Design review of an antibody Fv against an LptE family protein

The starting design is an antibody Fv whose heavy-chain loops sit along the strands of an LptE family protein from Lentisphaerota, with the light chain contributing at one side. All structures here are models, and every effect on binding is a prediction drawn from them, not a measurement.

Target: MTMRLFHRHWRGLALLCCLAILPACYHWGTPEGRPDTSIAIAGIENETTEGALAVTMRQKLQEHFANQPGTSCDNRDGKSDYVLKVRLLPIRTAGVARSELRDKRAREDDANAYQTVLYRIELKAAYELFFSSDLEKPVLSREVVGTADLPRMHDRDIPFQAACRQAADDAARKIVADIFDQESLPLPPAP

Starting design: VH: EVQLLESGGGLVQPGGSLRLSCAASGFTFRINNMGWVRQAPGKGLEWVSSIYDNSDLTYYADSVKGRFTISRDNSKNTLYLQMNSLRAEDTAVYYCAKFPTHFSGPDDGYWGQGTLVTVSS VL: DIQMTQSPSSLSASVGDRVTITCRASQYVSSSLNWYQQKPGKAPKLLIYSASNLQSGVPSRFSGSGSGTDFTLTISSLQPEDFATYYCQQSYDYPYTFGQGTKVEIK

In silico complex, binder last:
Amino acid sequence: MTMRLFHRHWRGLALLCCLAILPACYHWGTPEGRPDTSIAIAGIENETTEGALAVTMRQKLQEHFANQPGTSCDNRDGKSDYVLKVRLLPIRTAGVARSELRDKRAREDDANAYQTVLYRIELKAAYELFFSSDLEKPVLSREVVGTADLPRMHDRDIPFQAACRQAADDAARKIVADIFDQESLPLPPAP
Amino acid sequence: EVQLLESGGGLVQPGGSLRLSCAASGFTFRINNMGWVRQAPGKGLEWVSSIYDNSDLTYYADSVKGRFTISRDNSKNTLYLQMNSLRAEDTAVYYCAKFPTHFSGPDDGYWGQGTLVTVSS
Amino acid sequence: DIQMTQSPSSLSASVGDRVTITCRASQYVSSSLNWYQQKPGKAPKLLIYSASNLQSGVPSRFSGSGSGTDFTLTISSLQPEDFATYYCQQSYDYPYTFGQGTKVEIK
């Protein structure tokens, strides 16, 4: 008779443990207890000379947001928890490495001049994050710099444009990382 | 609430070195861009250096480039300024700041009380 | 580098006066212009950010206006605690730069 009591008790405990474990296993989207999050990208102002960079930045932001567990990037107003605005500032280029000219067959008159052979593209991106319920007061207002290396001064636009796209990707990654640091992302007001 | 407390100032001879520290509290340090601003006695404010949240990006005023190094330790919520090859014109009160950026917002513009650096023989 | 020129460099005023300080940037800075108040022996205090936005805890007698290159700080009715030095600062591009300051003194 005592064995039936132990069987019921242990089966009940085992079922409770299984049920508790199974729901937790199915909710991998927010393992840190963060609620599901929706973000609308309201606009990207482009102050650079690279006209396509705003489109690239939007695409990279969408990609990085999609990689965040429990996150959707909805462009429809009033259907998101947050609204993100981004401004791309003029690109800066900085020399980061130098080497001597190596033309062994040229006349020696100018062969030993130093020349910068590696540059860094710096794309400053300022962003504001709003609750969708209050588009006048940002909850985050930060600035990041996306970077990319540009080897050699180029005589073609393709390497420069590729470096700008890489800098935009890096800036987008940093914006998304800032937003999803738990200490920095305020929760929206309760409805 | 936001508190920034500088330390490490003092008297040093020309050519000497000092390391300034800034202990931060009351905000999420690691995502905030930080900087140093200085004020020579009786003079205005001069931006010295800024560091971005990813520590790889640092910017310096031309007057200190190559001599000063800004750094941060996010595990200690501490900002640093290593000052080498000090000159008389580096004499100033040095302020640690949660420094305004392009989109200066309500969370920016907090400064410490400052620490005095005197470079004199 | 973007030079910031404040005008006037000093002024004397009485309690209750309307005070106007101007700041001119040598280059376009959008609305990335901040105003600080500094009292002797104290750190600067942010008053106005992004040209016209009042910082939390700053009295409504302070206001800012302008964009591009020309900016104004106005104190509508000067109070005894407003005697200080005021700085504008651009946060548009490095190096970030300050105006030379405007000292507001009691008359």
């Amino acid at each position: 008779m005592t064995m039936r009591l132990f069987h019921r008790h242990w089966r009940g405990l085992a079922l409770l443990c299984c049920l508790a474990i199974l729901p937790a296993c199915y909710h991998w989207g927010t393992p840190e207890g963060r609620p599901d999050t929706s973000i609308a990208i309201a606009g990207i102002e482009n102050e650079t000379t690279e006209g396509a960079l705003a489109v690239t930045m939007r695409q990279k932001l969408q990609e990085h947001f999609a990689n965040q567990p429990g996150t959707s990037c909805d462009n429809r107003d009033g259907k998101s928890d947050y609204v993100l605005k981004v401004r791309l500032l003029p690109i800066r280029t900085a020399g980061v490495a130098r080497s001597e000219l190596r033309d062994k067959r040229a006349r020696e008159d100018d062969a030993n001049a130093y020349q910068t052979v590696l540059y860094r593209i710096e794309l400053k991106a300022a962003y504001e994050l709003f609750f969708s319920s209050d588009l006048e007061k940002p909850v985050l207002s930060r600035e990041v710099v996306g970077t990319a290396d540009l080897p050699r001064m180029h005589d073609r636009d393709i390497p420069f444009q590729a470096a700008c796209r890489q800098a935009a990707d890096d800036a987008a990654r940093k914006i998304v990382a800032d937003i999803f640091d738990q200490e920095s992302l305020p929760l929206p007001p309760a409805p | 609430e936001v508190q920034l407390l500088e330390s490490g100032g003092g008297l040093v001879q020309p050519g000497g070195s000092l390391r300034l520290s800034c202990a931060a509290s009351g905000f999420t340090f690691r995502i905030n861009n930080m900087g140093w601003v200085r004020q020579a006695p009786g003079k205005g404010l001069e931006w010295v250096s800024s560091i971005y949240d990813n520590s790889d990006l640092t910017y310096y005023a031309d007057s200190v480039k190559g001599r000063f190094t800004i750094s941060r330790d996010n595990s200690k919520n501490t900002l640093y300024l290593q000052m080498n090859s000090l000159r008389a014109e580096d004499t100033a009160v040095y302020y640690c700041a949660k420094f305004p950026t392009h989109f200066s917002g309500p969370d920016d513009g907090y400064w410490g009380q400052g620490t005095l650096v005197t470079v004199s023989s | 580098d973007i030079q910031m020129t404040q005008s006037p460099s000093s002024l004397s005023a009485s309690v209750g006066d309307r005070v106007t300080i101007t700041c001119r940037a040598s280059q376009y800075v959008s609305s990335s212009l901040n105003w600080y108040q500094q009292k002797p022996g104290k750190a600067p205090k942010l008053l106005i950010y992004s040209a016209s936005n009042l910082q939390s805890g700053v009295p409504s007698r302070f206001s800012g206006s302008g964009s591009g290159t020309d900016f104004t700080l106005t104190i509508s009715s000067l109070q005894p605690e407003d005697f200080a030095t005021y700085y504008c600062q651009q946060s548009y591009d490095y190096p970030y730069t300050f105006g030379q300051g405007t000292k507001v003194e009691i008359k």

Numbering is sequential along each chain. H: and L: mark the binder's heavy and light chains, and residues without a prefix belong to the target.

The site centers on the strand running from Ser141 to Val145. In CDR-H1, H:Asn32 and H:Asn33 hydrogen-bond to this strand, while H:Arg30 forms a salt bridge with Asp181. CDR-H2 covers Val145 and reaches Glu122. CDR-H3 lays H:His102 and H:Phe103 across Arg87 and Ala126, and CDR-L3 pairs L:Asp93 with Arg92. Each mutant is built on the best design so far, called the working design, and compared with it.

H:Leu57Met/H:Tyr59Met ranks far worse. In the starting CDR-H2, the leucine rests on Val145 and Thr147, and the tyrosine lies against Glu122 and hydrogen-bonds to it. Methionine has neither the ring nor the hydroxyl for that second job, which may be the problem. The mutant has no reliable pose in which to check.

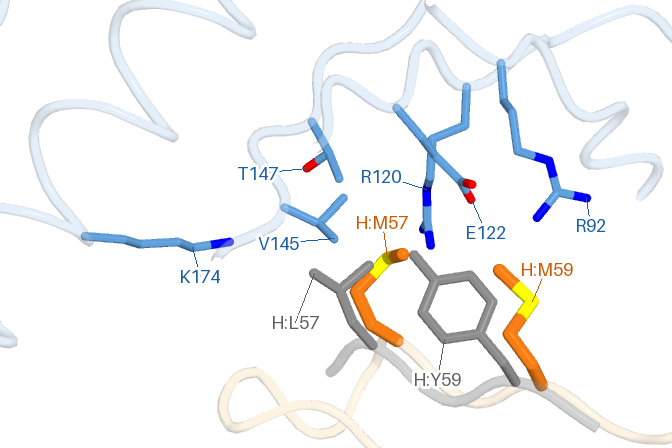
H:Leu57Met/H:Tyr59Met with Glu122, Val145 and Thr147, showing old side chains in gray, new ones in orange and target residues in blue. Each close-up shows one of several predicted models, with close polar atoms joined by dashes; only those that persist from model to model count as bonds in the text.

H:Asn33Phe/H:Tyr52Asn is predicted to weaken binding sharply. H:Asn33 bonds to the backbone of Glu143, while H:Tyr52 bonds to the same residue and covers the strand through Val145. The swaps remove a polar amide from one position and a broad ring from the other. The model cannot place the result with confidence, and either loss could be responsible.

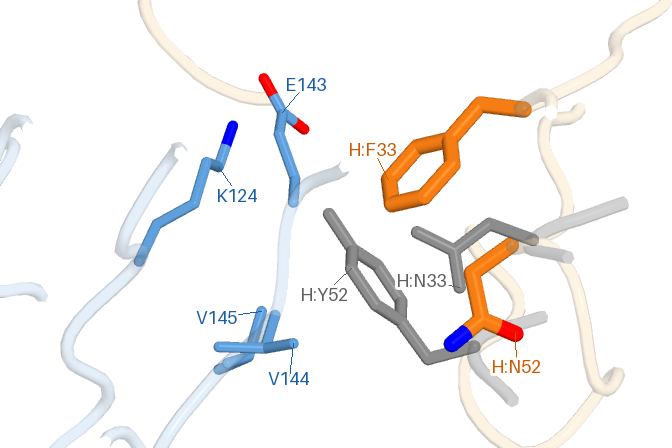
H:Asn33Phe/H:Tyr52Asn beside Glu143, Val144 and Val145.

With H:Leu57Phe/H:Tyr59Gly/L:Asp93Arg, the design ranks much worse and its placement becomes uncertain. A larger ring replaces the leucine over Val145, and glycine leaves no side chain to meet Glu122. The light-chain swap also turns the salt-bridge partner of Arg92 into a like charge, so there are several plausible causes.

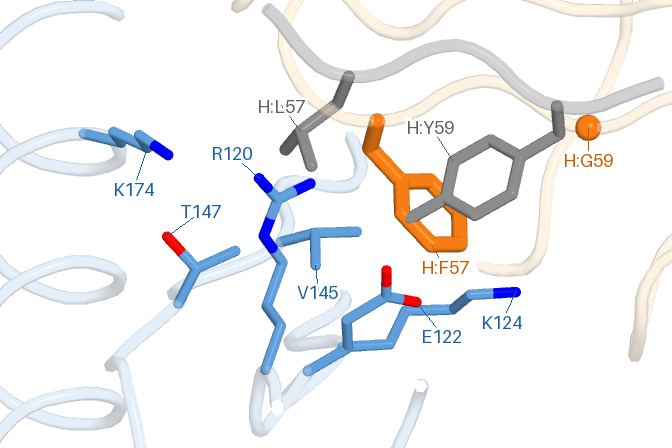
H:Leu57Phe/H:Tyr59Gly, laid onto the working design's pose, with Glu122, Val145 and Thr147.

H:Thr28Phe/H:Asn32Trp also ranks far worse. The threonine only grazes Ser184, whereas the asparagine hydrogen-bonds to Arg142. Two bulky aromatics may be too much for this polar stretch beside CDR-H1, though no trustworthy pose is available to show a clash.

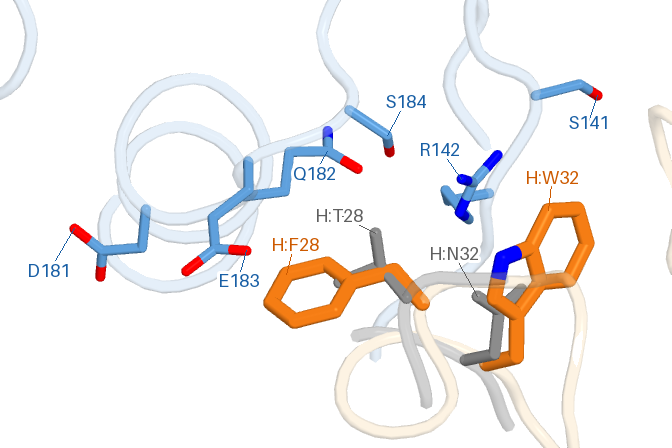
H:Thr28Phe/H:Asn32Trp near Arg142, Asp181 and Ser184.

H:Leu57Met/H:Phe103Asp is predicted to weaken binding greatly, and it yields no dependable pose. The phenylalanine spreads over Arg87, Ala126, Tyr127 and Glu128, with its backbone bonded to Ser141. Aspartate would cover little of that surface and bring a negative charge near Glu128. The methionine over Val145 cannot be cleared of blame, however.

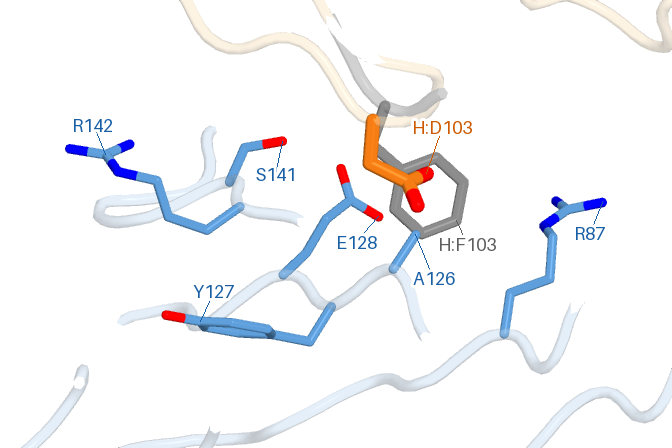
H:Phe103Asp, laid onto the working design's pose, with Arg87, Ala126, Tyr127 and Glu128.

H:Ile31Val/H:Thr101Ile/H:Ser104Gly is predicted to strengthen binding. H:Val31 settles against Asp181, which the isoleucine only brushed. H:Ile101 extends the threonine's contact with Glu143 to Ser141 and Arg142. H:Gly104, replacing a serine with no lasting contact, takes over the backbone hydrogen bond to Ser141 from H:Phe103. A larger nonpolar side chain and a more flexible backbone may together fit CDR-H3 more closely to the strand, but no swap is tested alone. All three enter the working design.

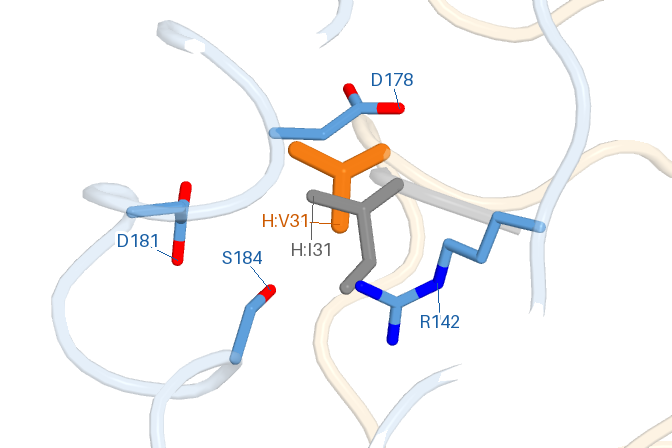
H:Ile31Val with Arg142, Asp178 and Asp181.

H:Gly105Glu/L:Tyr94Ser ranks worse. The glutamate presses against Ser141, which the glycine hardly reaches, and the serine stays as marginal to Arg92 and Lys124 as the tyrosine is. L:Tyr92 gains contact with Leu89, and L:Asp93 gains a salt bridge with Lys124. These added contacts do not explain the decline, and both swaps are dropped.

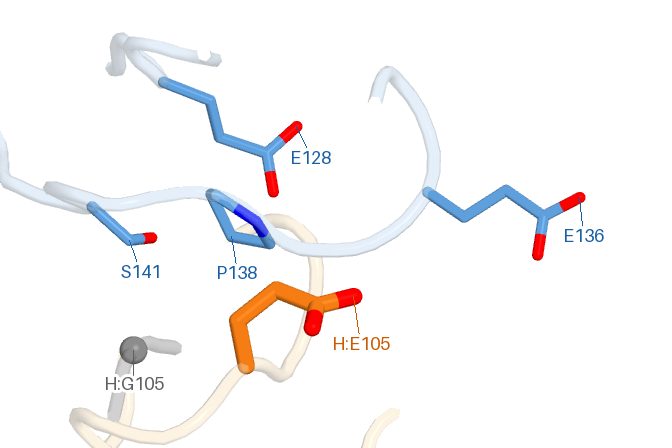
H:Gly105Glu near Ser141 and Glu128.

H:Val31Tyr/H:Asn32Pro/H:Leu57Asn ranks about the same. The tyrosine leans on Asp178 instead of Asp181, the proline gives up a faint contact with Arg142, and H:Asn57 keeps Val145 but not Thr147. H:Tyr52 gains a hydrogen bond to Lys124, while H:Asn33 loses its bond to the Glu143 backbone. Gains and losses may cancel, and a leucine at H:57 appears dispensable. The working design is unchanged.

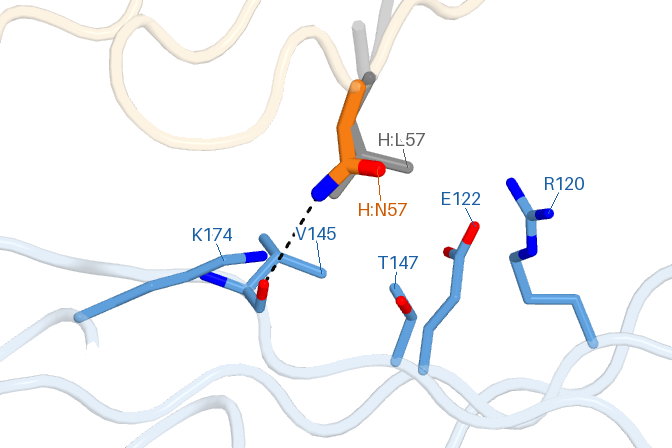
H:Leu57Asn beside Val145 and Thr147.

H:Tyr59Asn/H:His102Leu ranks far worse, with no convincing placement on the target. Asparagine can hydrogen-bond but probably lacks the tyrosine's reach to Glu122. The histidine rests on Leu89 and Ala126 and bonds to Glu143 through its backbone. Leucine could keep that bond in principle, but it replaces a flat, polar ring with a branched, nonpolar group.

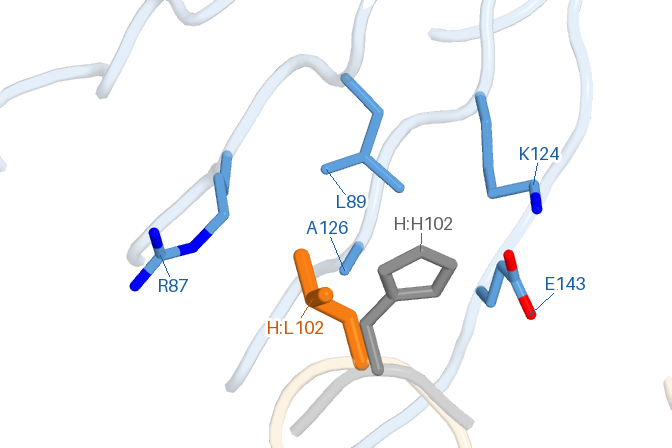
H:His102Leu among Arg87, Leu89, Ala126 and Glu143.

For H:Tyr52Asp/H:Phe103Tyr, predicted binding is much weaker and the pose is unresolved. Aspartate removes the ring covering Glu143 through Val145 and puts an acid where the tyrosine bonds to an acid. The added hydroxyl at H:103, over Ala126 and its neighbors, looks milder, but its effect cannot be separated.

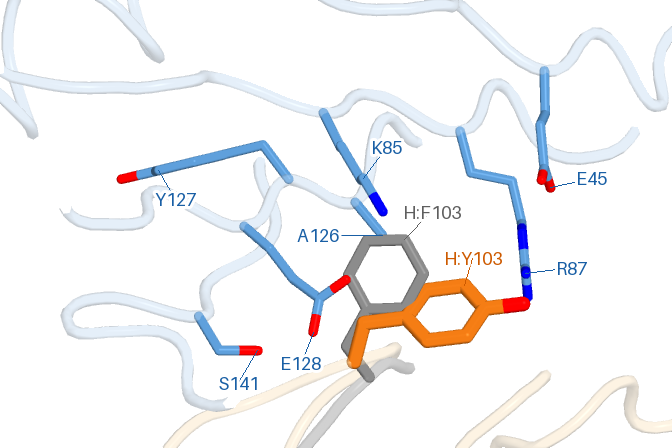
H:Phe103Tyr, laid onto the working design's pose, with Arg87, Ala126, Tyr127 and Glu128.

H:Thr28Lys/H:Leu57Val ranks better. The lysine trades the threonine's contact with Glu183 for a salt bridge with Asp181, and a positive charge plausibly suits this acidic loop. The shorter valine keeps Val145 and releases Thr147. Nearby, H:Asp56 gains a salt bridge with Lys174 and H:Tyr59 reaches Arg92, although L:Tyr96 loses its hydrogen bond to Glu143. Both swaps are carried forward and share the credit.

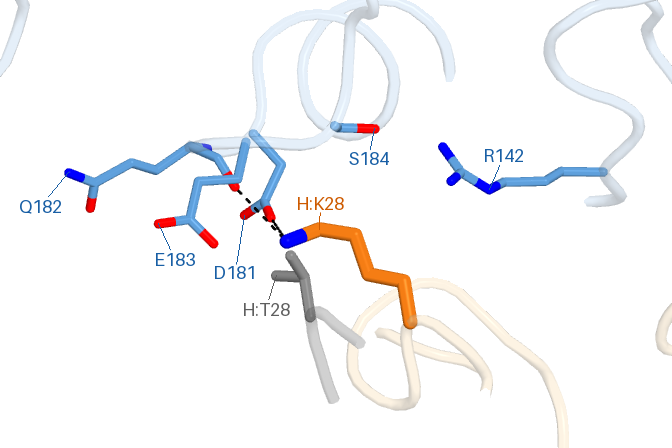
H:Thr28Lys beside Asp181 and Glu183.

H:Phe29Arg/L:Asp93Glu is predicted to strengthen binding. The phenylalanine makes no sustained contact with the target, whereas the arginine lies along Leu140 and Arg142 and hydrogen-bonds to the backbone of the helix residues Asp178 and Ile179. Those bonds may outweigh its closeness to the like charge of Arg142. L:Glu93 preserves the salt bridge with Arg92. The neighbors rearrange too: H:Arg30 bonds to Arg142 through its backbone, H:Asn32 and H:Asn54 take over the Glu143 backbone from H:Asn33, and H:Val31 lets go of Arg142 and Asp181. The pair joins the working design.

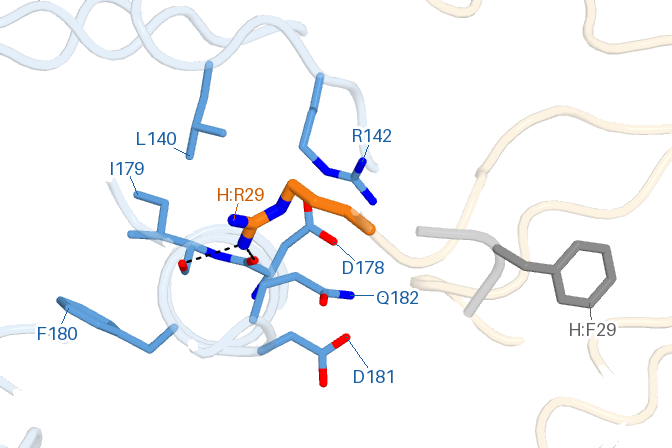
H:Phe29Arg with Leu140, Arg142, Asp178 and Ile179, with the previous binder laid onto the new pose.

H:Arg29Asp/H:Ser55Pro ranks far worse. Aspartate still touches Arg142 and has the opposite charge, yet it loses Leu140 and the bonds to the helix backbone, which its carboxylate cannot donate. H:Ser55 touches and hydrogen-bonds to both Val145 and Lys174, while proline holds neither. H:Asn54 also disengages from Glu143 and Asp178. New contacts from H:Asp56 to Arg120 and from H:Tyr59 to Arg92 apparently cannot make up for the broken network.

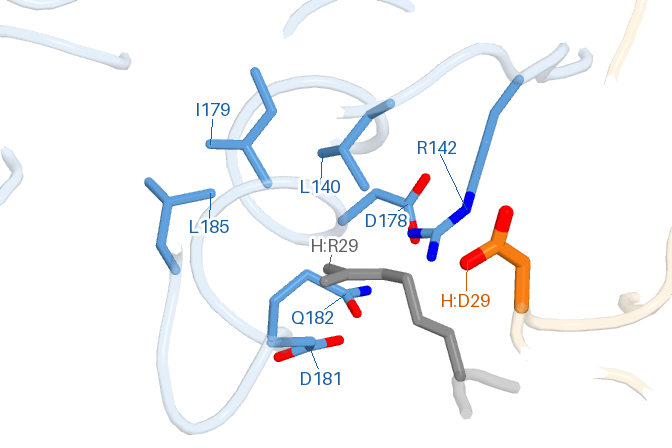
H:Arg29Asp with Leu140, Arg142, Asp178 and Ile179.

H:Asn54Leu/H:His102Trp is predicted to weaken binding. Leucine stays against Asp178 but cannot make the asparagine's hydrogen bonds to it and to the Glu143 backbone. Tryptophan keeps Arg87 and Leu89 and gains a backbone bond to Glu143, but loses Ala126 and the histidine's hydrogen bond to Arg87. The backbone bond from H:Ser55 to Lys174 goes too. Extra nonpolar bulk seems a poor exchange for these polar contacts.

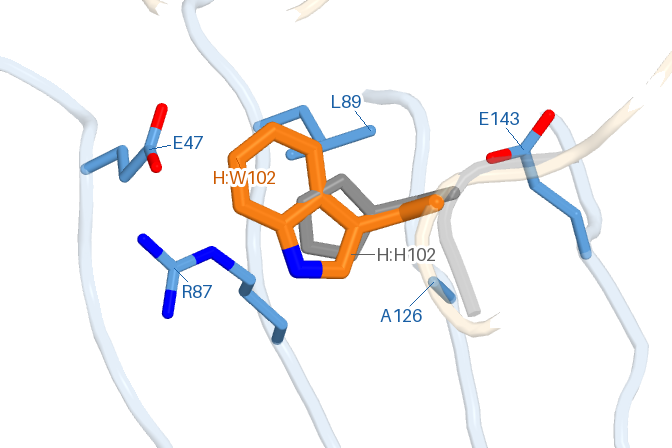
H:His102Trp with Arg87, Leu89, Ala126 and Glu143.

The mutant H:Asn33Tyr/H:Tyr59Met/H:Ile101Arg ranks much worse, and the model finds no firm pose. H:Asn33 by now only skims Glu143, but a tyrosine may not fit in its place. Methionine again removes the hydrogen bond to Glu122. Arginine at H:101 might pair with Glu143, yet it would also bring a positive charge to where the isoleucine lies against Arg142.

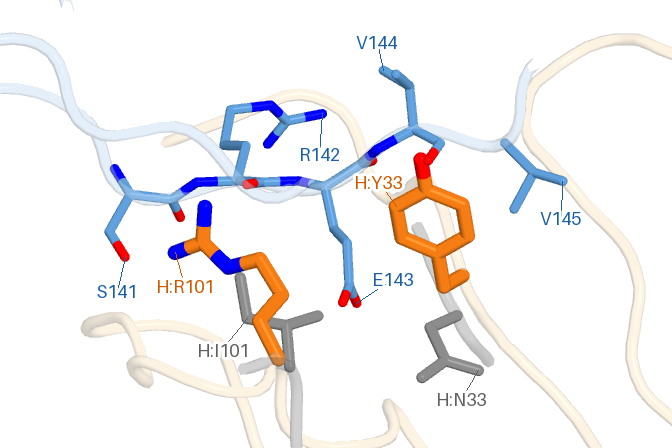
H:Asn33Tyr/H:Ile101Arg, laid onto the working design's pose, with Arg142 and Glu143.

A large predicted loss of binding follows H:Asn32Ile/H:Ser55Lys/H:Phe103Gln. Isoleucine has no amide to offer the Glu143 backbone, lysine replaces the small serine right beside Lys174, and glutamine removes the ring spanning Arg87 to Glu128. Any of these could matter, and the pose is too uncertain to tell them apart.

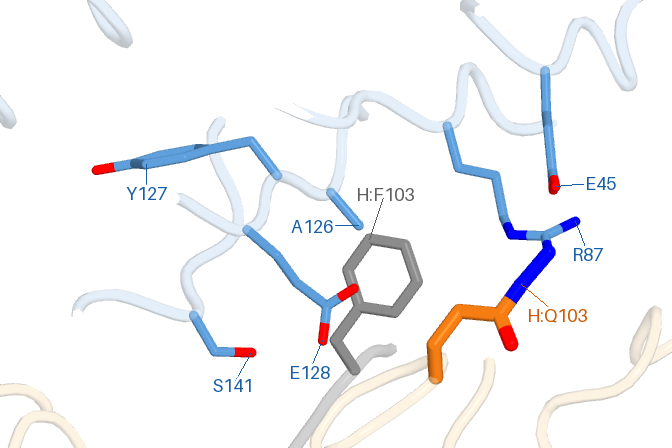
H:Phe103Gln with Arg87, Ala126, Tyr127 and Glu128.

H:Ser55Thr/H:Tyr59Phe/H:Gly104Tyr ranks far worse and cannot be placed reliably. Threonine adds a methyl group between Val145 and Lys174, and phenylalanine keeps the ring but drops the hydroxyl that bonds to Glu122. Tyrosine adds bulk where the glycine backbone meets Ser141. The result fits a need for the hydroxyl, but crowding at either other position would fit as well.

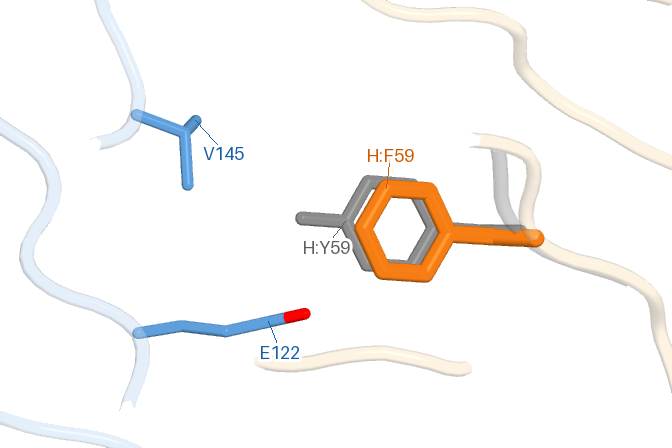
H:Tyr59Phe, laid onto the working design's pose, with Glu122 and Val145.

The best design overall carries H:Thr28Lys/H:Phe29Arg/H:Ile31Val/H:Leu57Val/H:Thr101Ile/H:Ser104Gly/L:Asp93Glu. It ranks far better than the start, and its interface is modeled with confidence.

Final design: VH: EVQLLESGGGLVQPGGSLRLSCAASGFKRRVNNMGWVRQAPGKGLEWVSSIYDNSDVTYYADSVKGRFTISRDNSKNTLYLQMNSLRAEDTAVYYCAKFPIHFGGPDDGYWGQGTLVTVSS VL: DIQMTQSPSSLSASVGDRVTITCRASQYVSSSLNWYQQKPGKAPKLLIYSASNLQSGVPSRFSGSGSGTDFTLTISSLQPEDFATYYCQQSYEYPYTFGQGTKVEIK

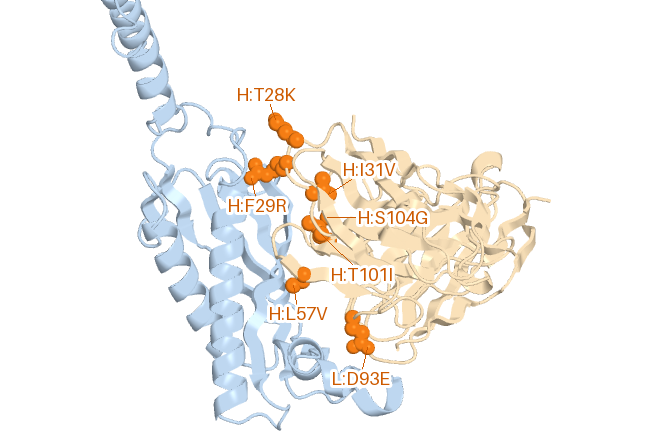
The whole final complex, with the target in pale blue, the binder in pale orange and the side chains that differ from the start as orange spheres.

The predictions favor a binder that follows the Ser141 to Val145 strand with hydrogen bonds, many of them to the target's backbone. Small polar side chains do much of this work: asparagine at H:32 and H:54, and serine at H:55. Glycine at H:104 adds a backbone bond to Ser141, and compact nonpolar side chains suit H:57 and H:101, over Val145 and the stretch at Arg142 and Glu143.

Rings carry the broader contacts: H:Tyr52 at Glu143 and Val145, H:Tyr59 at Glu122, and H:His102 and H:Phe103 across Arg87 and Ala126. Every mutant that replaces one of them ranks worse, although always in the company of other swaps. At the edges, the models favor a long hydrogen-bond donor at H:29 for the backbone of Asp178 and Ile179, positive charge such as H:Arg30 near Asp181, and an acid at L:93 facing Arg92, which L:Tyr92 also holds. The salt bridge from H:Lys28 does not persist in the final model, so that position is less certain.

The changes to avoid, on these predictions, are stripping those rings or the tyrosine hydroxyls, putting aromatic bulk at H:33 or H:104, and giving up the hydrogen bonds of H:29, H:54 and H:55 for side chains that only fill space or match a nearby charge.